# A nanobody against NADPH-dependent FMN reductase

The binder covers a patch of NADPH-dependent FMN reductase where a helix runs beside a β-strand, mixing hydrophobic side chains, charged groups and exposed backbone.

Target sequence: MSKVVLLAGSPSIQSKSSALLQRVARLLKTQGVALELFTLEDFPAEDLINARWDSPAVNEFVQIVAQSDGLVVSTPVYKAAYSGALKTVLDLLPERALENKAVLALASAGSAGHLLAVDYALQPVLTALKARHIVGAVFATDKDFTRNEDLSYQIADPILARLDAAVSQLVAHLPNPEHARIPAGELAKSVQAARISI

Starting nanobody: QVQLQESGGGLVQAGGSLRLSCAASAAFTRPYAMGWYRQAPGKERAAAAAADFFGGRGAADSVKGRFTISRDNAKNTVYLQMNSLKPEDTAVYYCAADLSSSPRWDYWGQGTQVTVSS

Predicted starting complex, target first:
């Protein structure tokens, strides 16, 4: 069974970029992919700032990434780049940490003018870690989200379609993909049903 | 060994409140979902409420408005605040975790008894 690490690079799990990651998580789970979920809160801030290689939280993350087949990372766009806090986590991965792994990046920004920020800022980091396949990035702006009363976000249909396509490409690069996967239309219905059936 | 630790059950009068908690052992690496099921005497185990890692929440119709689920991802802990309890809520409440993609709800606690007297 394929295993994918999901890393929320936002300070808050209630963020727009984390909502993109939530959609990806549901899609992967319905595809039979094992998930390993991480946020920035899983790491002591002092360990990240001081680059503590022997941090137990960092060692756990490194081990789980080493055993995984893929990585999905979400981030807000801050100052034309991915979040600085996300960088402190990525800095503690060993060289070649993403070798033989498929990678998908998800980003949210205030406007479409920041479309290339993640590609120019984040992709070199992922390449330095030897990522085998960078599937691309799914980029959303503030207008693509509607805030629910429980403070979660509803994602606009065009972005959902891009997420679904990106997940399909990610799964295609994972080892031992299962035959007769759920068709894209049925995948969207299956994700909705799984959320309701919690 | 992976374990779920339930607490907070007991005896309470109708109209009262209880708060259940369930912590996943350190061997869990962040459950995708955690939740509560209950089994009344002579009944099948049924879902009460669940919460996912990303703040999504759901509750069974029979407890909506009375039961509130919350989740602390940093502690791998889920809480069930049960208000306006009725004798019909008397059951063993089981914590469950959905840790991997399949099968769903792979891990179960031992259960905690909730008894609501009239």
């Amino acid at each position: 069974m394929s295993k994918v690490v999901l890393l929320a690079g936002s300070p808050s799990i209630q963020s727009k970029s984390s909502a993109l990651l939530q959609r990806v998580a549901r899609l992967l789970k319905t595809q039979g992919v094992a998930l390993e979920l991480f946020t920035l809160e899983d790491f002591p801030a002092e360990d990240l700032i001081n680059a503590r290689w022997d941090s137990p939280a960092v060692n756990e993350f490194v081990q789980i990434v080493a055993q995984s087949d893929g990585l999905v990372v979400s981030t807000p766009v801050y100052k034309a780049a991915y979040s600085g806090a996300l960088k402190t986590v990525l800095d503690l991965l060993p060289e070649r940490a993403l070798e033989n792994k498929a990678v998908l990046a998800l980003a949210s920004a205030g406007s479409a003018g920041h479309l290339l920020a993640v590609d120019y800022a984040l992709q070199p980091v992922l390449t330095a870690l030897k990522a085998r396949h960078i599937v691309g990035a799914v980029f959303a702006t503030d207008k693509d989200f509607t805030r629910n009363e429980d403070l979660s976000y509803q994602i606009a249909d065009p972005i959902l379609a891009r997420l679904d396509a990106a997940v399909s490409q990610l799964v295609a690069h994972l080892p031992n993909p299962e035959h007769a996967r759920i068709p894209a239309g049925e995948l969207a219905k299956s994700v909705q049903a799984a959320r309701i059936s919690i | 060994q992976v374990q779920l630790q339930e607490s907070g059950g007991g005896l309470v009068q109708a109209g009262g409140s209880l708060r259940l908690s369930c912590a996943a052992s350190a061997a869990f690496t962040r459950p995708y979902a955690m939740g509560w099921y209950r089994q009344a005497p002579g009944k099948e185990r049924a879902a009460a409420a669940a919460a996912d890692f990303f703040g999504g929440r759901g509750a069974a119709d029979s407890v909506k408005g009375r039961f509130t689920i919350s989740r602390d991802n940093a502690k791998n802990t889920v809480y069930l605040q049960m208000n306006s309890l009725k004798p019909e809520d008397t059951a063993v409440y089981y914590c469950a975790a959905d840790l991997s993609s399949s099968p769903r709800w792979d891990y179960w606690g031992q259960g905690t008894q909730v008894t609501v007297s009239s």

Numbering is sequential along each chain, without an antibody scheme. All structures and binding changes here are computed predictions, not observations.

Initially, the binder's CDR1 lies against target Lys29 and the strand around Leu37, CDR2 reaches the helix around Gln22, and CDR3 meets the helix's end. Each design modifies the current lead, initially the starting nanobody.

## Phe54→Ala and Ser101→Glu

Binder Phe54 packs against target Ile13, Leu21, Gln22 and Ala25, while Ser101 touches Gly32 and Val33 and hydrogen-bonds to the Gly32 backbone. After both mutations, the nanobody is predicted to bind far more loosely. No reliable pose emerges. Either the missing ring or the new charge could be responsible.

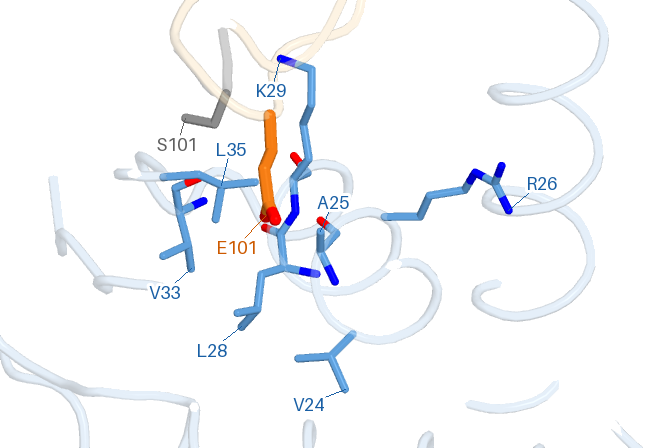
Ser101→Glu, overlaid on the earlier pose near target Lys29 and Val33, with the old side chain gray, the new orange and target residues blue. Throughout, dashed lines are the polar contacts of just the one model drawn; a bond that most other predictions lack is treated as absent in the text.

## Tyr32→Leu and Trp105→Tyr

Binder Tyr32 rests on target Lys29, Leu35 and Leu37; Trp105 has no steady contact. Computationally, this design compares unfavorably with the current lead. Its placement is uncertain. Leucine may cover the surface less well than a ring, although the mutations cannot be separated.

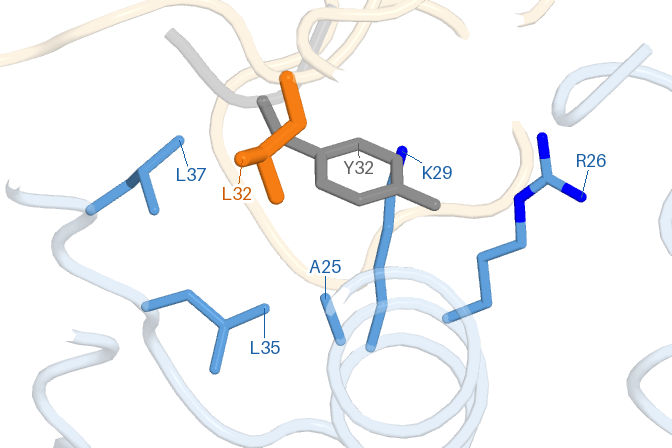
Tyr32→Leu near target Lys29, Leu35 and Leu37.

## Phe53→Asn

Binder Phe53, in CDR2, packs on target Leu37 and Thr39. If it becomes asparagine, predicted binding drops sharply. No convincing pose remains, probably because a small polar amide cannot replace the ring's hydrophobic contact.

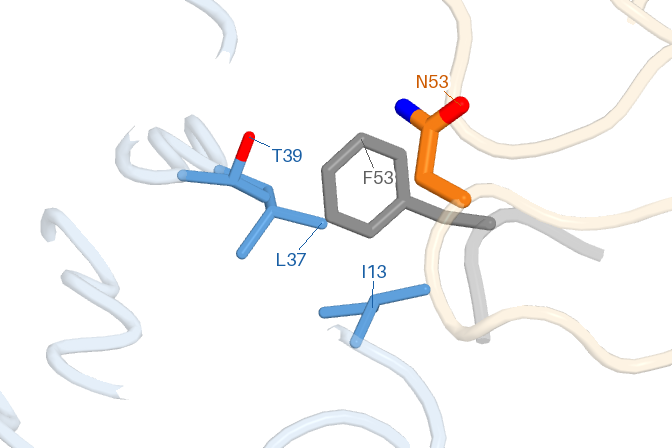
Phe53→Asn near target Ile13, Leu37 and Thr39.

## Tyr32→His

Binder Tyr32 spans helix and strand, touching target Lys29, Leu35 and Leu37. With histidine here, the nanobody is expected to bind much more weakly. The model cannot place it reliably; the smaller, more polar ring may suit these aliphatic surfaces poorly.

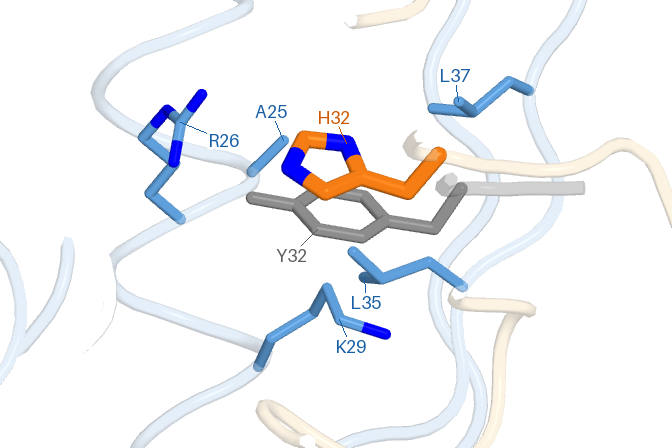
Tyr32→His near target Lys29, Leu35 and Leu37.

## Gly58→Ala and Ser100→Phe

Binder Gly58 grazes target Ile198, and the Ser100 backbone hydrogen-bonds to Lys29. Computationally, the pair compares favorably and becomes the current lead.

The pose shifts. Phe100 packs on target Leu6, Leu35 and Leu37 and forms a backbone-to-backbone hydrogen bond with Leu35, while binder Arg30 loses its packing on Leu37, Phe38 and Asp42. Ala58 still only grazes Ile198. Covering the leucines plausibly explains the gain, though neither mutation is tested alone.

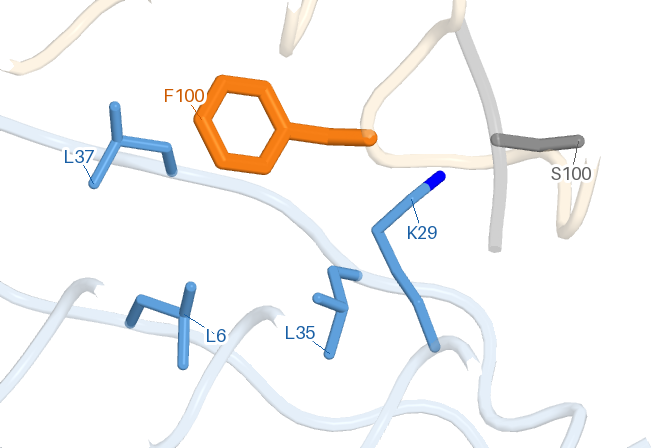
Ser100→Phe near target Leu6, Leu35 and Leu37, with the old binder overlaid on the new pose.

## Ala50→Leu and Phe100→Val

Binder Ala50 packs on target Ile198, and Phe100 covers the three leucines. If both mutations are applied, binding is expected to fall steeply. No dependable pose results. Valine may be too short for the leucine patch, or Leu50 too bulky for its site.

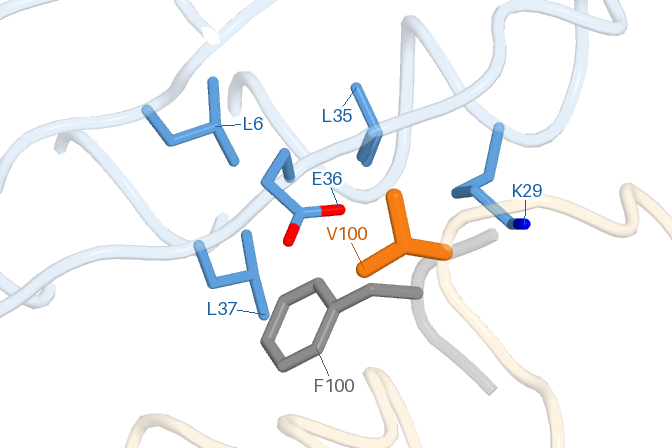
Phe100→Val near target Leu6, Leu35 and Leu37.

## Arg30→Met and Phe100→Leu

Binder Arg30 forms a salt bridge with target Asp42, while Phe100 occupies the leucine patch. After these mutations, the nanobody's modelled binding is far looser. Its position is unresolved. Methionine cannot form the salt bridge and leucine offers less surface than phenylalanine; either could matter.

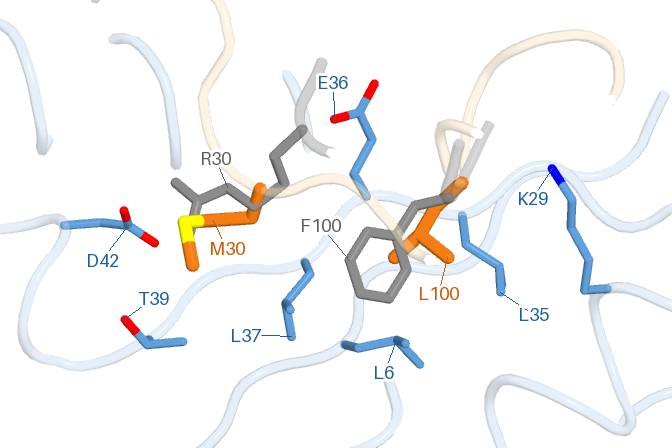
Phe100→Leu and Arg30→Met near target Leu35, Leu37 and Asp42.

## Pro103→Trp

Binder Pro103, in CDR3, only brushes target Lys29. Computationally, tryptophan compares very unfavorably with the current lead. No credible pose is found. So light a contact hardly explains this, but proline may help hold the loop's shape.

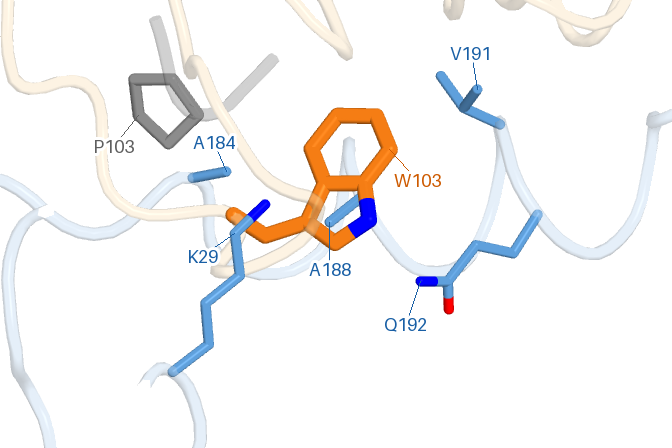
Pro103→Trp near target Lys29, Ala188 and Val191.

## Tyr32→Thr

Binder Tyr32 now packs only on target Lys29. If threonine replaces it, predicted binding declines greatly. The complex has no trustworthy pose, perhaps because a short, branched side chain cannot lie along the lysine's hydrocarbon stem.

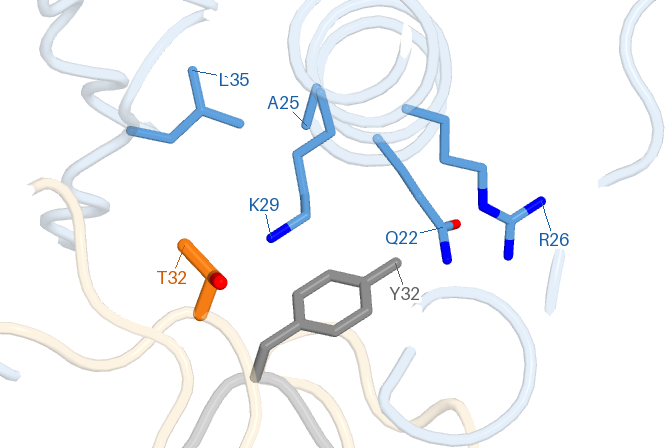
Tyr32→Thr near target Ala25, Arg26 and Lys29.

## Ala50→Val

Binder Ala50 sits against target Ile198. After mutation to valine, the nanobody is predicted to bind about as before, and the current lead stays. Val50 makes no steady contact, while binder Arg30 gains a hydrogen bond to the target's Leu37 backbone. The added bulk apparently offers little.

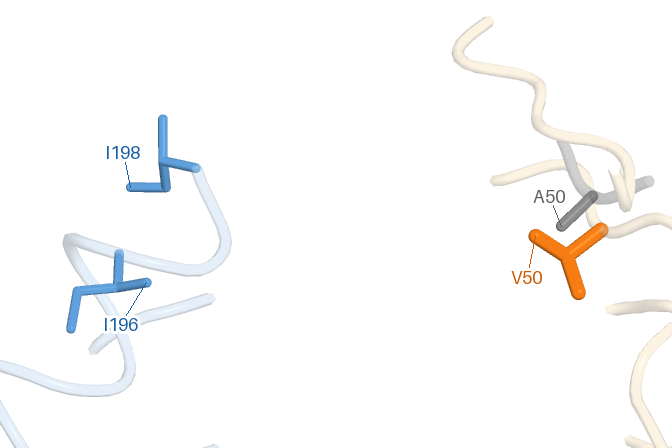
Ala50→Val near target Ile196 and Ile198.

## Asp52→Ile and Phe53→Pro

Binder Asp52 hydrogen-bonds to target Gln22, and Phe53 packs on Ile13 and Leu37. Computationally, this design fares far worse than the current lead. No clear pose survives. Isoleucine's side chain cannot hydrogen-bond, and proline removes the aromatic ring while constraining the backbone, so both are suspect.

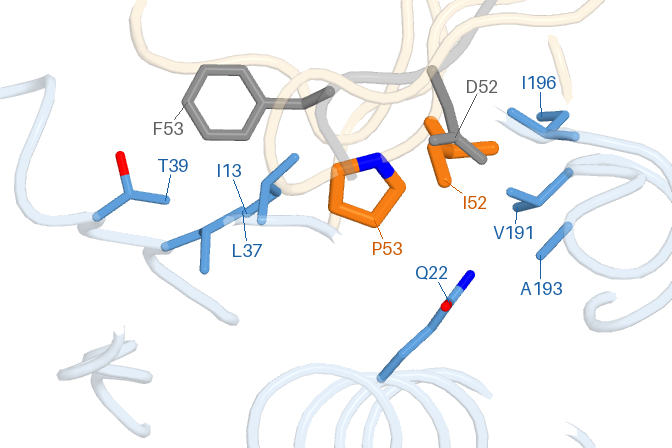
Asp52→Ile and Phe53→Pro near target Ile13, Gln22 and Leu37.

## Ala50→Tyr and Gly55→Leu

Binder Ala50 contacts target Ile198; Gly55 skims Gln14, Asp150 and Ser152. If both are enlarged, binding is predicted to plunge. The model finds no secure placement. Crowding at either site, or losing glycine's backbone freedom, may be the cause.

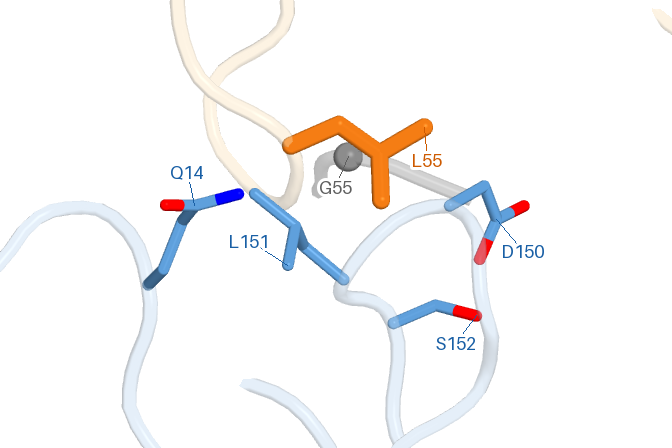
Gly55→Leu near target Gln14, Asp150 and Ser152.

## Tyr32→His with Ala58 and Phe100 present

In this background, binder Tyr32 leans on target Lys29 alone. After mutation to histidine, the nanobody is expected to bind more loosely. In a shifted pose, His32 hydrogen-bonds to target Gln22 and packs on Arg26 and Lys29, and binder Arg30 bonds to the target's Leu37 backbone. These contacts do not explain the loss, though burying a more polar ring may be costly.

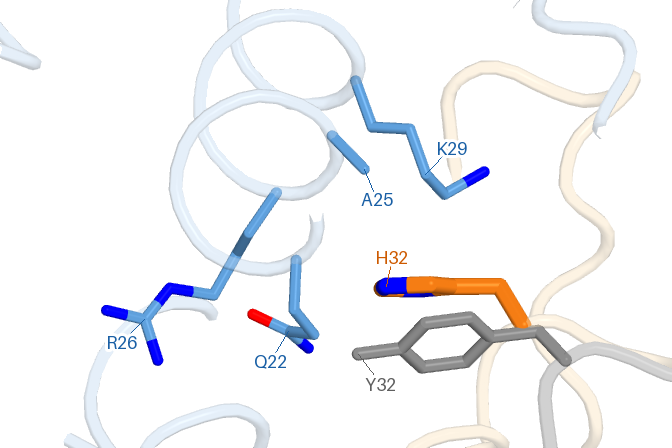
Tyr32→His near target Gln22, Arg26 and Lys29.

## Tyr32→Phe and Gly56→Asn

Binder Tyr32 touches target Lys29, whereas Gly56 has no steady partner. Computationally, this design outperforms the current lead and replaces it. Phe32 packs along the target helix on Gln22, Ala25, Arg26 and Lys29, and Asn56 touches and hydrogen-bonds to Ser152. Dropping the hydroxyl may let the ring settle better, but either mutation could supply the gain.

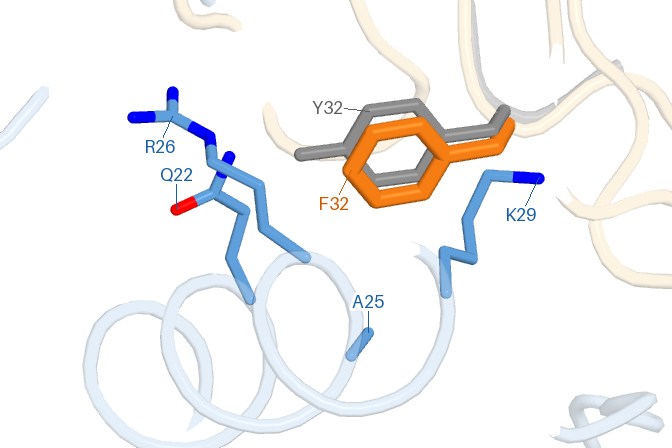
Tyr32→Phe near target Gln22, Ala25, Arg26 and Lys29.

## Thr29→Arg and Pro103→Glu

Binder Thr29 lightly touches target Glu36, and Pro103 brushes Lys29 and Gly32. If both mutations are made, predicted binding goes down.

Arg29 forms salt bridges with target Glu36, Asp42 and Glu60, bonds to the Leu37 backbone and packs on Phe38; Glu103 only grazes Ile182. The pose shifts: binder Phe32 and Phe54 gain packing, but Asp52 loses target Gln22, and Phe53 loses Ile13 and Thr39. Those losses, or the missing proline, may outweigh the salt bridges.

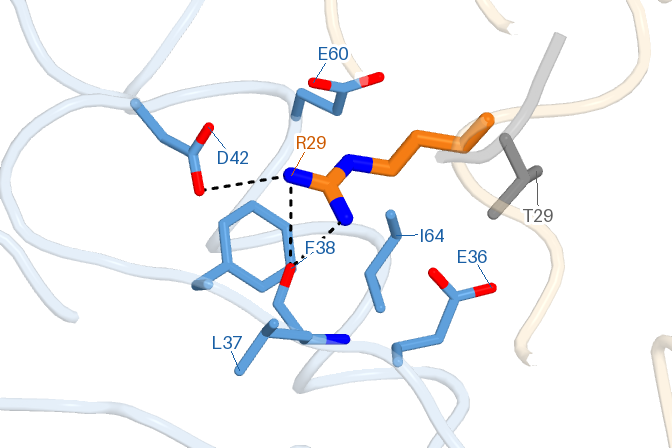
Thr29→Arg near target Glu36, Asp42 and Glu60.

## Trp105→Glu

Binder Trp105, in CDR3, has no consistent target contact. After mutation to glutamate, the nanobody is predicted to bind more tightly, and this becomes the current lead. Glu105 has no steady partner either, but binder Ser101 gains a backbone-to-backbone hydrogen bond with target Leu35, and Pro103 packs on Lys29 and Val33. The effect seems indirect, perhaps a reseating of the loop.

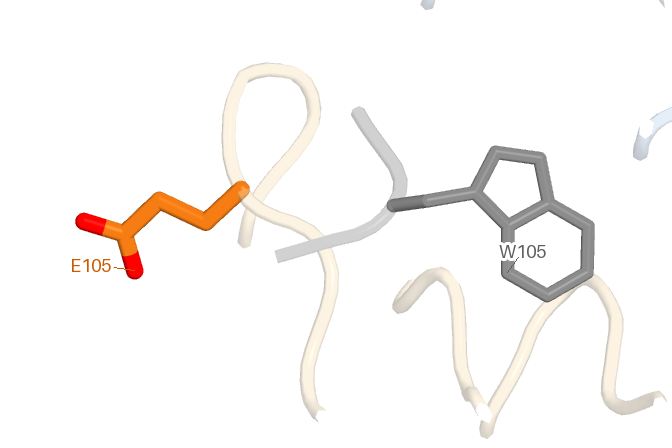
Trp105→Glu, with the old binder overlaid on the new pose and no target residue close enough to draw.

## Ala50→Ser and Asn56→Ser

Binder Ala50 now only brushes target Ile196, while Asn56 hydrogen-bonds to Ser152 and packs on Ile198. Computationally, the pair is comparable to the current lead, which is retained. In a shifted pose, Ser50 skims target residues 196–198, Ser56 bonds to Gln22, and binder Asp52 gains a salt bridge with target Arg26. The exchanged polar contacts may roughly cancel.

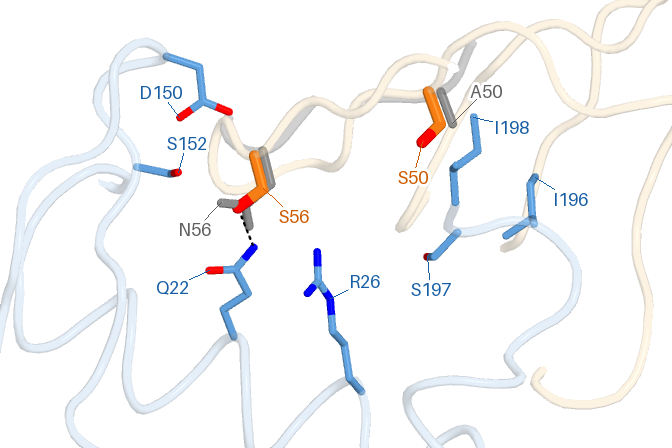
Asn56→Ser and Ala50→Ser near target Gln22, Ser152 and Ile198.

## What this target favors

The best design carries Tyr32→Phe, Gly56→Asn, Gly58→Ala, Ser100→Phe and Trp105→Glu. It is predicted to bind far better than the starting nanobody, with a confidently modelled interface.

Final sequence: QVQLQESGGGLVQAGGSLRLSCAASAAFTRPFAMGWYRQAPGKERAAAAAADFFGNRAAADSVKGRFTISRDNAKNTVYLQMNSLKPEDTAVYYCAADLFSSPREDYWGQGTQVTVSS

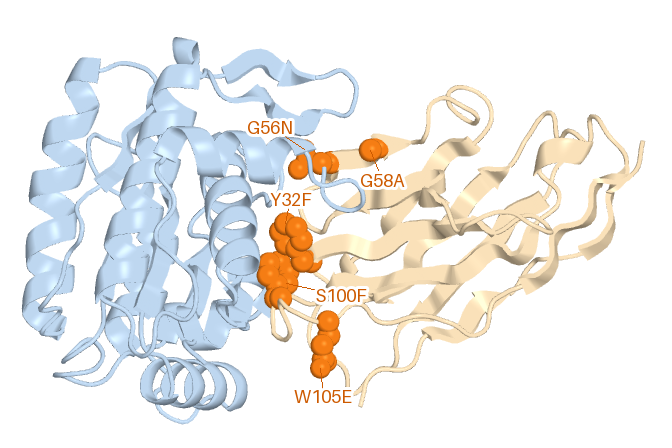
The final complex, with the target pale blue, the binder pale orange and side chains that differ from the start as orange spheres.

The predictions favor phenylalanines at four binder positions: 32 on the target helix, 53 on Ile13, Leu37 and Thr39, 54 on Ile13, Ser18, Leu21 and Gln22, and 100 on Leu6, Leu35 and Leu37. Single mutations support a large ring at 32 and 53; evidence for 54 and 100 comes from paired changes.

Polar contacts surround this core. Binder Arg30 pairs with target Asp42, Asp52 with Gln22, and Asp98 with Lys29, while the binder's backbone at 100 and 101 bonds to target Leu35. The models also favor proline at binder position 103 and glutamate over tryptophan at 105, and they tolerate small residues at 50 and asparagine or serine at 56.

The predictions argue against replacing the core rings with smaller or polar side chains, adding large residues at 50 or 55 (tested only in pairs), and gaining salt bridges at the expense of established contacts.